Ranking minibinder variants against holo-[acyl-carrier-protein] synthase

The target is holo-[acyl-carrier-protein] synthase, the enzyme that attaches a phosphopantetheine arm to acyl carrier protein. The site lies almost entirely on its beta strands, facing a three-helix binder of 63 residues.

Target sequence: MIVGIGLDVVELSRMEKLLAGPGNDRFVARVLTEQESKRLGSLQLRRRLEFISGRFAAKEAVVKAIGCGIGAVVGFKDIEVLSDKLGKPICSLSEASIKRLGWASDSYKIHIAITHERSLAAATVVIEK

Starting binder: SKRRLPAEKIFRIFYKNLRFKASESEQGAAFAARVEELIKENAGKILTVDEANRFFAEEAEKL

Predicted starting complex, target first:
Amino acid sequence: MIVGIGLDVVELSRMEKLLAGPGNDRFVARVLTEQESKRLGSLQLRRRLEFISGRFAAKEAVVKAIGCGIGAVVGFKDIEVLSDKLGKPICSLSEASIKRLGWASDSYKIHIAITHERSLAAATVVIEK
Amino acid sequence: SKRRLPAEKIFRIFYKNLRFKASESEQGAAFAARVEELIKENAGKILTVDEANRFFAEEAEKL
């Protein structure tokens, strides 16, 4: 059964300004997990911007679908979006965040789609339990 | 200042994403159908990204 839906849109020009300014490294380090940062490492220019924007939108959409905000229960680092063999985004929550939410292990599924347009990144999240 | 985008464009992105899930559950199909209605109802509207995010958060809560 679907227990939550989350939607988020990020304007690429807004993210681009943030990444061009002071504290860009700290922002990226706060938002991306270690594994996501490894995937980011070789990306440049537009692809780098799209990756960071897409992950940010995705993580915002996840907490919207849960019904919380980014914070102590679920932080940015508790949400990890990697790709499968076909490049499909796969979203997971840390064991610690699942525990804080009071969910049973393996009692949920998170479906995610990330779309890039010319000026924006959009993420859609559906949570089943 | 902030860019304004046609609401229809933003809603279509979300409909496209939700349509993938619609075939897997009745709730997903119902929400996708609701987004399709919102596209029609909001044809011609111009929204900021922040307005679109607030609007969709409100609609998702009704589900």
């Amino acid at each position: 059964m679907i227990v939550g839906i989350g939607l988020d849109v990020v304007e690429l020009s807004r993210m681009e300004k943030l990444l061009a300014g002071p504290g860009n490294d700290r922002f990226v380090a706060r938002v991306l997990t270690e594994q996501e940062s490894k995937r980011l490492g070789s990306l440049q220019l537009r692809r780098r911007l799209e990756f960071i924007s897409g992950r940010f939108a995705a993580k915002e959409a996840v907490v919207k679908a849960i019904g919380c905000g980014i914070g102590a229960v679920v932080g940015f680092k508790d949400i990890e979006v990697l790709s499968d063999k076909l490049g499909k985004p796969i979203c997971s929550l840390s064991e610690a965040s699942i525990k804080r939410l009071g969910w049973a292990s393996d009692s949920y599924k998170i479906h995610i789609a990330i779309t890039h347009e010319r000026s924006l990144a959009a993420a859609t999240v559906v949570i089943e339990k | 200042s902030k860019r304004r985008l046609p609401a229809e464009k933003i809603f279509r992105i979300f409909y496209k994403n939700l349509r993938f899930k619609a075939s897997e559950s009745e709730q997903g199909a119902a929400f996708a159908a609701r987004v399709e209605e919102l596209i029609k109802e909001n044809a011609g509207k111009i929204l900021t990204v922040d307005e679109a995010n607030r609007f969709f958060a409100e609609e998702a809560e009704k589900l």

At the site, the target offers nonpolar side chains such as Ile2, Ile5, Leu7 and Val126, polar His111, Thr115 and Thr124, and charged Glu11, Lys88 and Glu117. All structures and outcomes here are computed predictions, unverified by measurement. Each variant is compared with the baseline, the best design so far. Below, residues belong to the binder unless marked as the target's.

Problem: Is binding up, down or flat after K21M?

Solution: Sharply up, as predicted. Lys21 in helix 1 hydrogen-bonds to target His111 but sits near the like charge of target Lys88. Methionine instead lies against target His111, Ile112 and Thr124 through Val126. Less repulsion and broader nonpolar contact probably explain the gain. K21M enters the baseline.

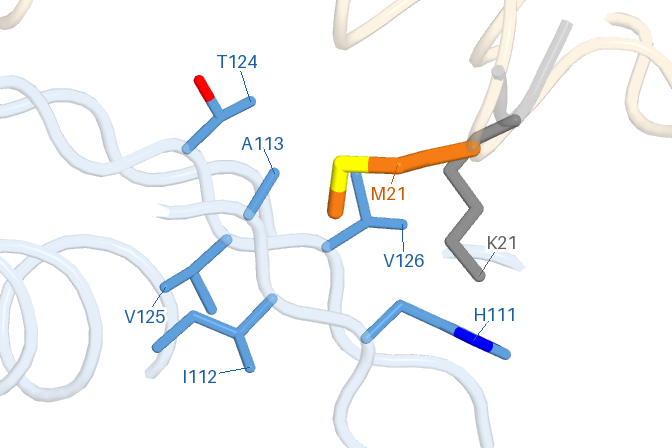
K21M, old side chain gray and new orange, with target residues including His111, Thr124 and Val126 in blue. Only one of the repeated predictions is pictured each time, with dashes for its possible hydrogen bonds; the text counts only contacts that most of the models share.

Problem: How should F14L/L63I rank against the baseline?

Solution: Far below it in predicted binding. Phe14 in helix 1 rests on target Leu7 and Ala122, whereas leucine only grazes target Thr124. At the binder's end, Ile63 loses the contact Leu63 makes with target Ile5. Either loss could be responsible.

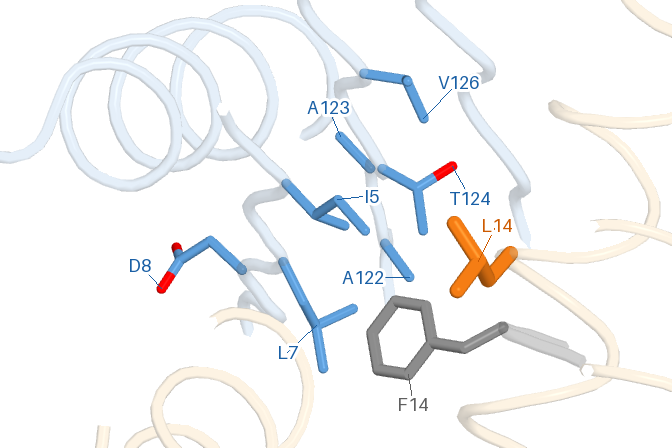
F14L beside target Leu7, Ala122 and Thr124.

Problem: Briefly, what does N17Y do to binding?

Solution: It is predicted to impair it severely. Asn17 in helix 1 hydrogen-bonds to target Thr115 and Thr124. Tyrosine keeps only the first bond, and its ring may be too bulky to sit comfortably against the strands.

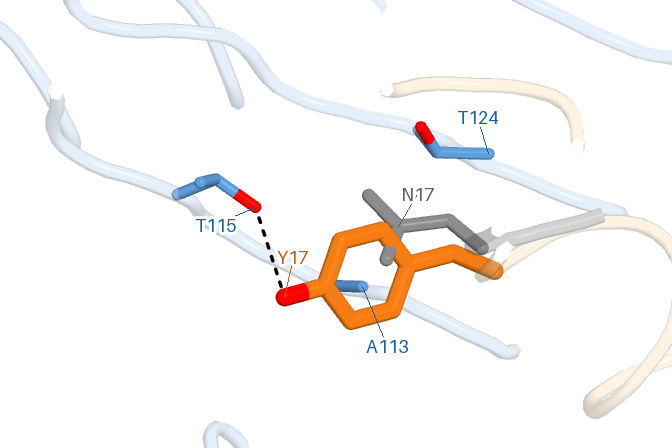
N17Y with target Ala113, Thr115 and Thr124.

Problem: Would L5Y outcompete the baseline for the target?

Solution: Yes, it is expected to. Leu5, in the opening loop, touches target Leu120. Tyrosine instead meets target Glu11 and hydrogen-bonds to it, a pairing that suits its hydroxyl. The binder also shifts on the target, so the benefit may extend beyond that bond. L5Y is carried forward.

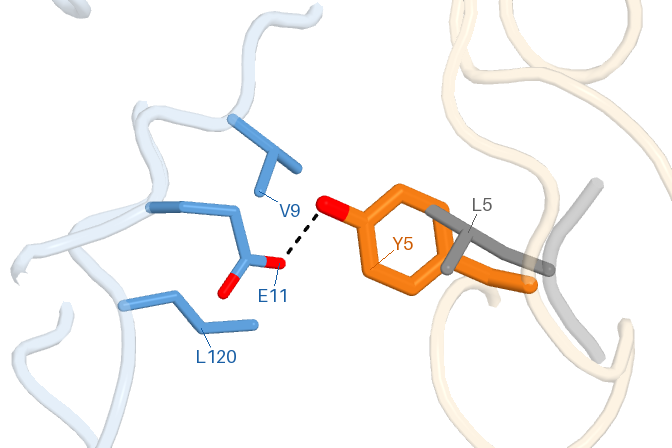
L5Y near target Val9, Glu11 and Leu120, with the old binder laid onto the new pose.

Problem: Would F14V/F56L be a gain or a loss for binding?

Solution: A predicted gain. Both smaller side chains, in helices 1 and 3, keep contact with target Leu7, and Ile10 now joins them. Trimming the rings may let the helices settle around that leucine, though the two effects cannot be separated. Both changes are kept.

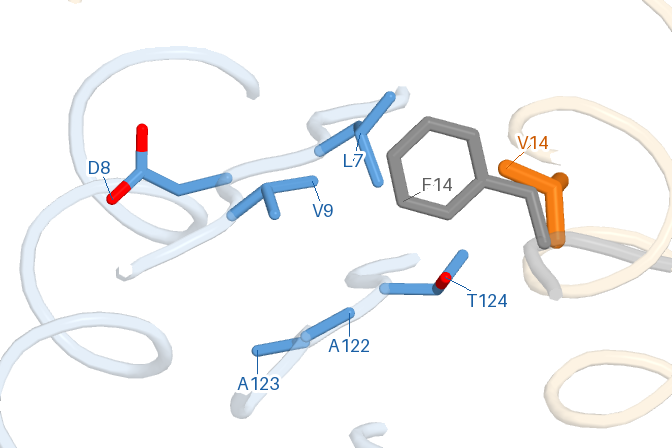
F14V beside target Leu7, Val9 and Thr124.

Problem: Does K9N leave binding up, down or flat?

Solution: Flat, by prediction. Lys9 in helix 1 only brushes target Glu117 and Leu120, and asparagine makes no lasting contact, so little seems to be at stake. The baseline keeps lysine.

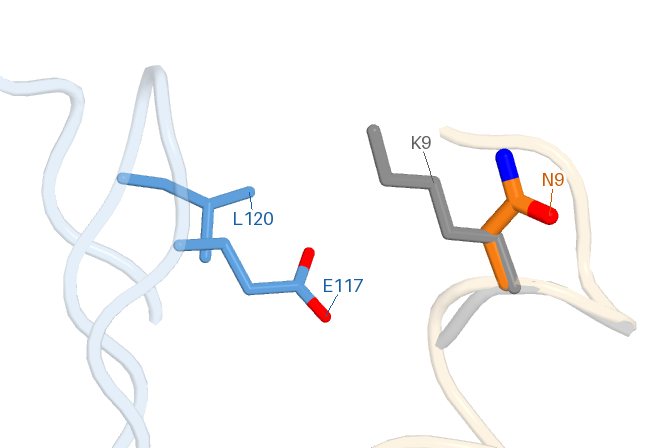
K9N with target Glu117 and Leu120.

Problem: Where should N17W rank relative to the baseline?

Solution: Far below it in modelled binding. Tryptophan spreads toward target His111, Ile112 and Val126 but gives up hydrogen bonds to target Thr115, Thr124 and the Ala122 backbone. Met21 also loses target Ile112, suggesting that the large ring intrudes on its neighbor.

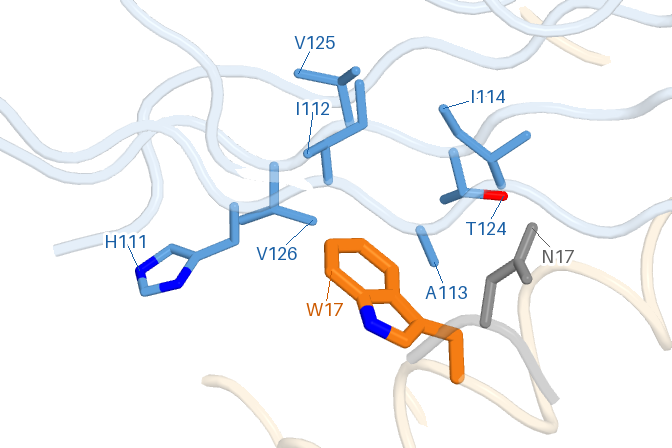
N17W among target His111, Ile112, Thr124 and Val126.

Problem: In brief, how does N17Y affect binding on the present baseline?

Solution: It greatly impairs predicted binding. Tyrosine trades the asparagine's hydrogen bonds for bonding to the backbone of target Ile112, while Met21 loses contact with that residue. As with tryptophan, crowding is a reasonable inference.

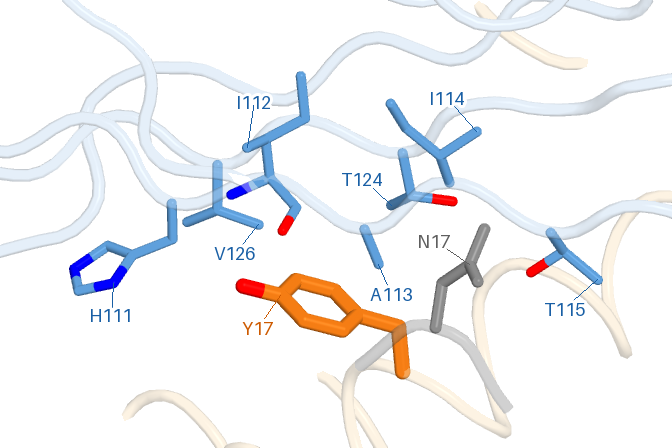
N17Y among target His111, Ile112, Ala113 and Thr124.

Problem: Would F20E/G28V/F31L beat the baseline in a contest for the target?

Solution: Yes, according to the prediction. In helix 2, Val28 reaches target His111 and Val126 where glycine offers almost nothing, and Leu31 keeps target Ile2 while releasing target Ile5. In helix 1, Glu20 largely gives up the phenylalanine's contacts with target Lys88 and Ala113. The added valine bulk may help, but it is not tested alone. All three changes join the baseline.

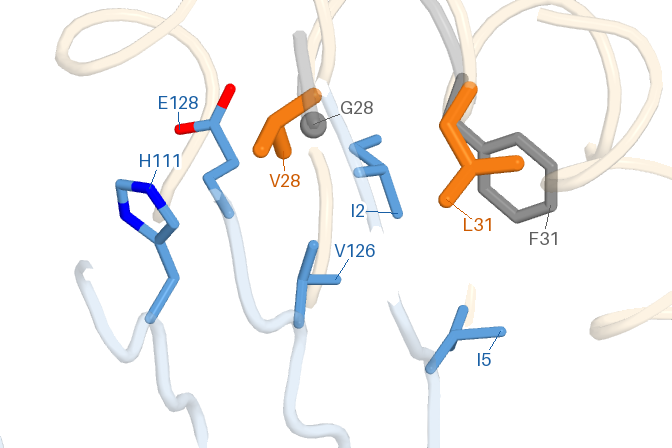
F31L and G28V with target Ile2, Ile5, His111 and Val126.

Problem: Is N17Q/A57R a gain or a loss for binding?

Solution: Neither, as computed. Glutamine retains an amide and still hydrogen-bonds to target Thr115, Thr124 and the Ala122 backbone. Position 57 in helix 3 only skims target Ile5 with either side chain. The baseline stands.

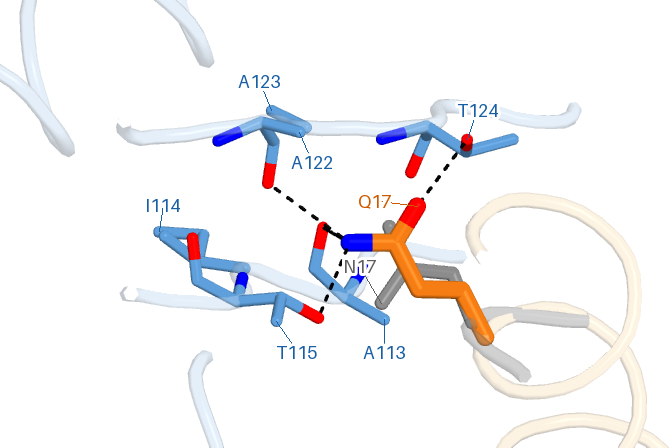
N17Q with target Ala113, Thr115, Ala122 and Thr124.

Problem: Up, down or flat: binding after N17A/A32L?

Solution: Predicted to be flat. Ala17 touches target Thr124 but loses the asparagine's hydrogen bonds, while position 32 in helix 2 has no stable target contact before or after. Those bonds appear dispensable here, which supports bulk as the trouble with aromatic rings at 17. Neither change is kept.

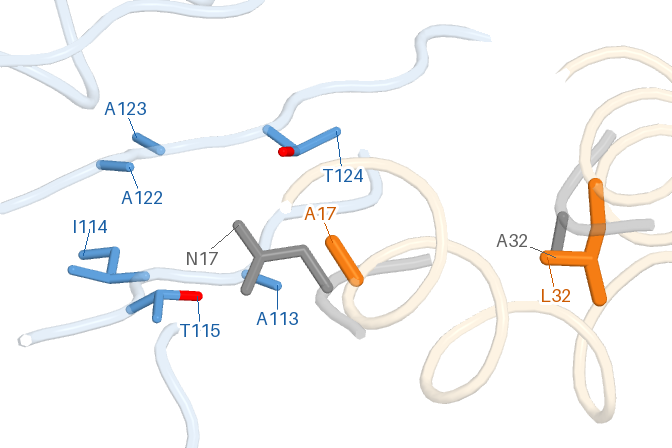
N17A and A32L, shown with target Ala113, Thr115 and Thr124.

Problem: How should R3H/E24R/L31Y be ranked against the baseline?

Solution: Far below it in expected binding. His3 in the opening loop loses the arginine's salt bridge to target Glu11. Arg24 in helix 1 still hydrogen-bonds to target His111 but brings positive charge near target Lys88. Tyr31 leaves target Ile2 for target Ile5 and Leu7. Poorer charge matching may contribute, but no single cause is isolated.

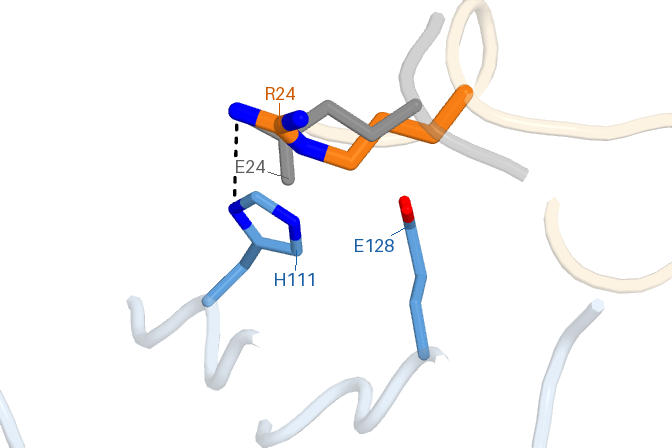
E24R near target His111 and Glu128, with the old binder laid onto the new pose.

Problem: Briefly, what does I10K mean for binding?

Solution: It impairs binding in the model. Both side chains reach from helix 1 to target Leu7, but lysine brings a charge that probably suits this nonpolar patch poorly. Tyr5 also loses target Val9, and Ile13 loses target Thr115.

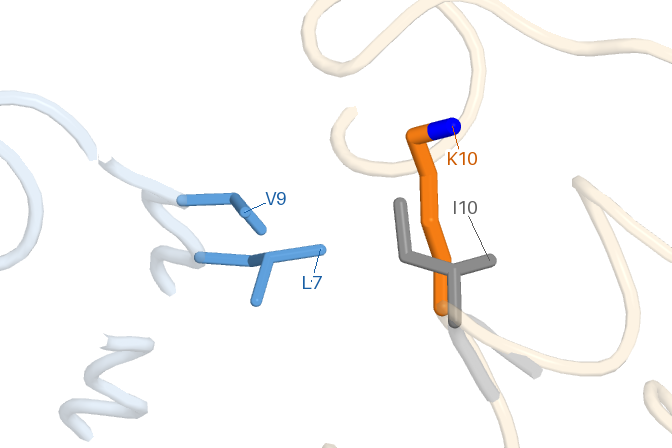
I10K beside target Leu7 and Val9.

Problem: Would R3I/I13R/A52G outcompete the baseline?

Solution: No, it is predicted to lose. Arg13 in helix 1 gains a salt bridge to target Glu117 but gives up the isoleucine's contact with target Thr115. Ile3 cannot form the bridge to target Glu11, and Gly52 loses a faint touch on target Leu7 and may loosen helix 3. The new charge pair apparently does not cover the combined costs.

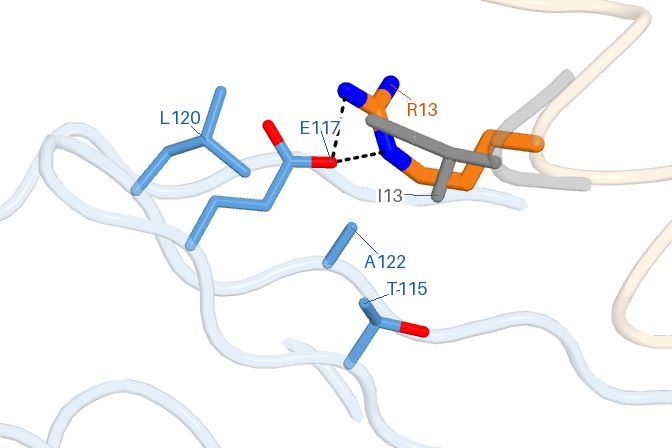
I13R with target Thr115, Glu117 and Leu120.

Problem: Would S1Q/R3A/L56I bring a gain or a loss in binding?

Solution: Neither is predicted. Position 1 has no persistent contact either way. Ala3 loses target Glu11, and Ile56 keeps target Ile5 but releases target Leu7. New helix 3 contacts, including a hydrogen bond from Asn53 to the backbone of target Ile5, may compensate. The baseline is unchanged.

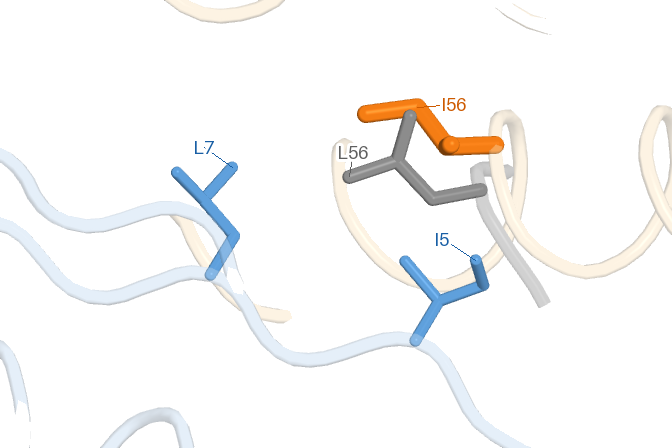
L56I beside target Ile5 and Leu7.

Problem: Is binding up, down or flat with V14P/L18R/E20F?

Solution: Steeply down, by prediction. In the baseline, Val14 meets target Leu7, Leu18 meets target Thr124, and Glu20 makes only light contact. The variant cannot be placed reliably, so its contacts offer no explanation. Proline may disrupt helix 1, and Arg18 may put charge where a nonpolar group fits.

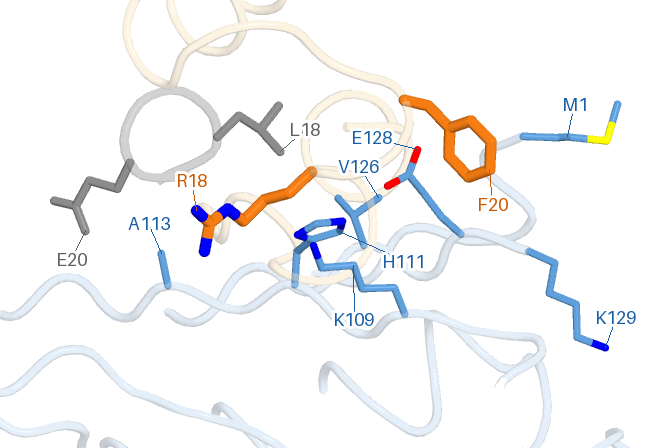
L18R and E20F near target Lys109, His111 and Val126, with the variant laid onto the earlier design's pose.

Problem: Where does V14L/N17L/Q27D rank against the baseline?

Solution: Below it in computed binding. Leu14 keeps target Leu7 and adds target Thr124. Leu17 touches more of the strands than asparagine but forms no hydrogen bonds. Asp27 in helix 2 stays on target Ile2 while approaching the like charge of target Glu128. Crowding by the leucines or repulsion could outweigh the added contact.

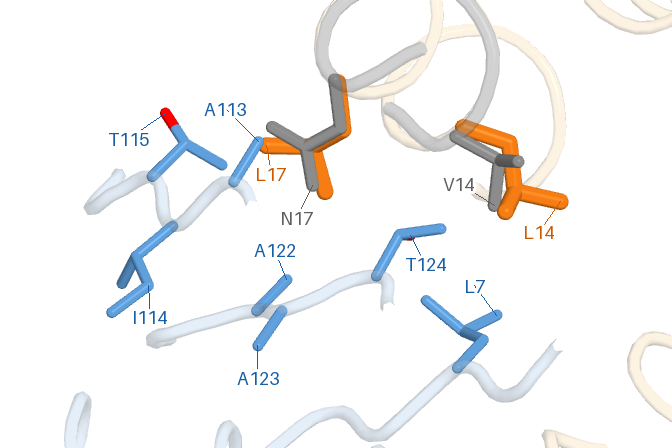
N17L and V14L with target Leu7, Thr115 and Thr124.

Problem: In short, what does N17A/Q27D do to binding?

Solution: It has essentially no predicted effect. Ala17 again keeps only target Thr124, and Asp27 again lies near target Glu128. Tolerance of aspartate here points toward the leucines as the previous variant's difficulty, without showing which one. The baseline stays.

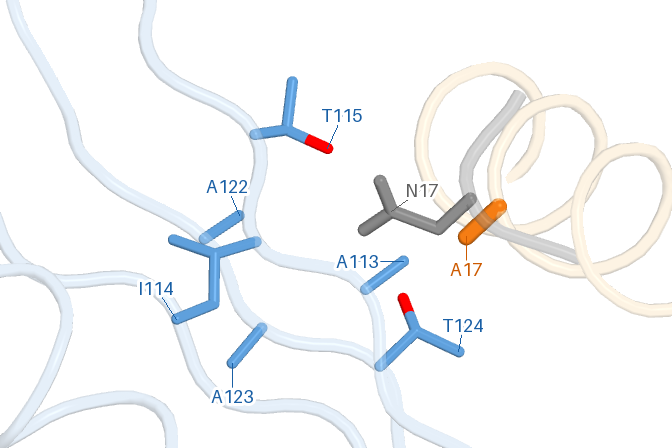
N17A with target Ala113, Thr115 and Thr124.

The best design overall carries L5Y/F14V/F20E/K21M/G28V/F31L/F56L. It ranks far above the start in predicted binding, and its interface is modelled with confidence.

Final binder: SKRRYPAEKIFRIVYKNLREMASESEQVAALAARVEELIKENAGKILTVDEANRFLAEEAEKL

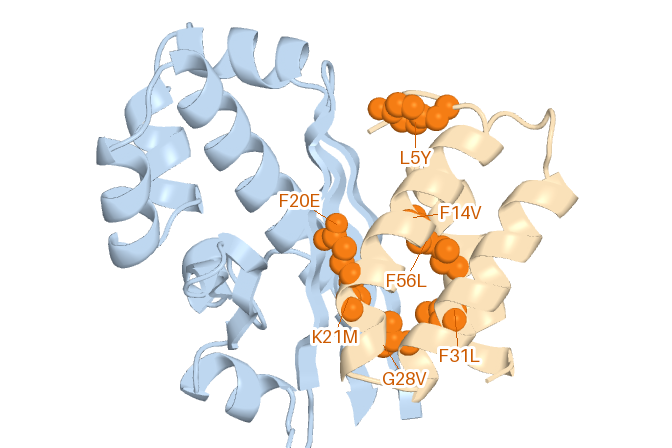
The final complex, target pale blue and binder pale orange, with side chains that differ from the start as orange spheres.

The predictions favor a largely nonpolar face laid across the target's strands. Single changes support methionine at 21 near target His111 and Val126, isoleucine at 10 on target Leu7, and tyrosine at 5 bonding to target Glu11. Grouped changes suggest modest aliphatic side chains elsewhere: Val14 and Leu56 around target Leu7, Val28 on target His111 and Val126, and Leu31 on target Ile2. Position 17, facing target Thr115 and Thr124, accepts an amide or a small alanine.

The predictions disfavor aromatic rings at 17 and lysine at 10 or 21. Less certainly, since these changes come in groups, they also argue against leucine or proline at 14 and arginine at 13, 18 or 24.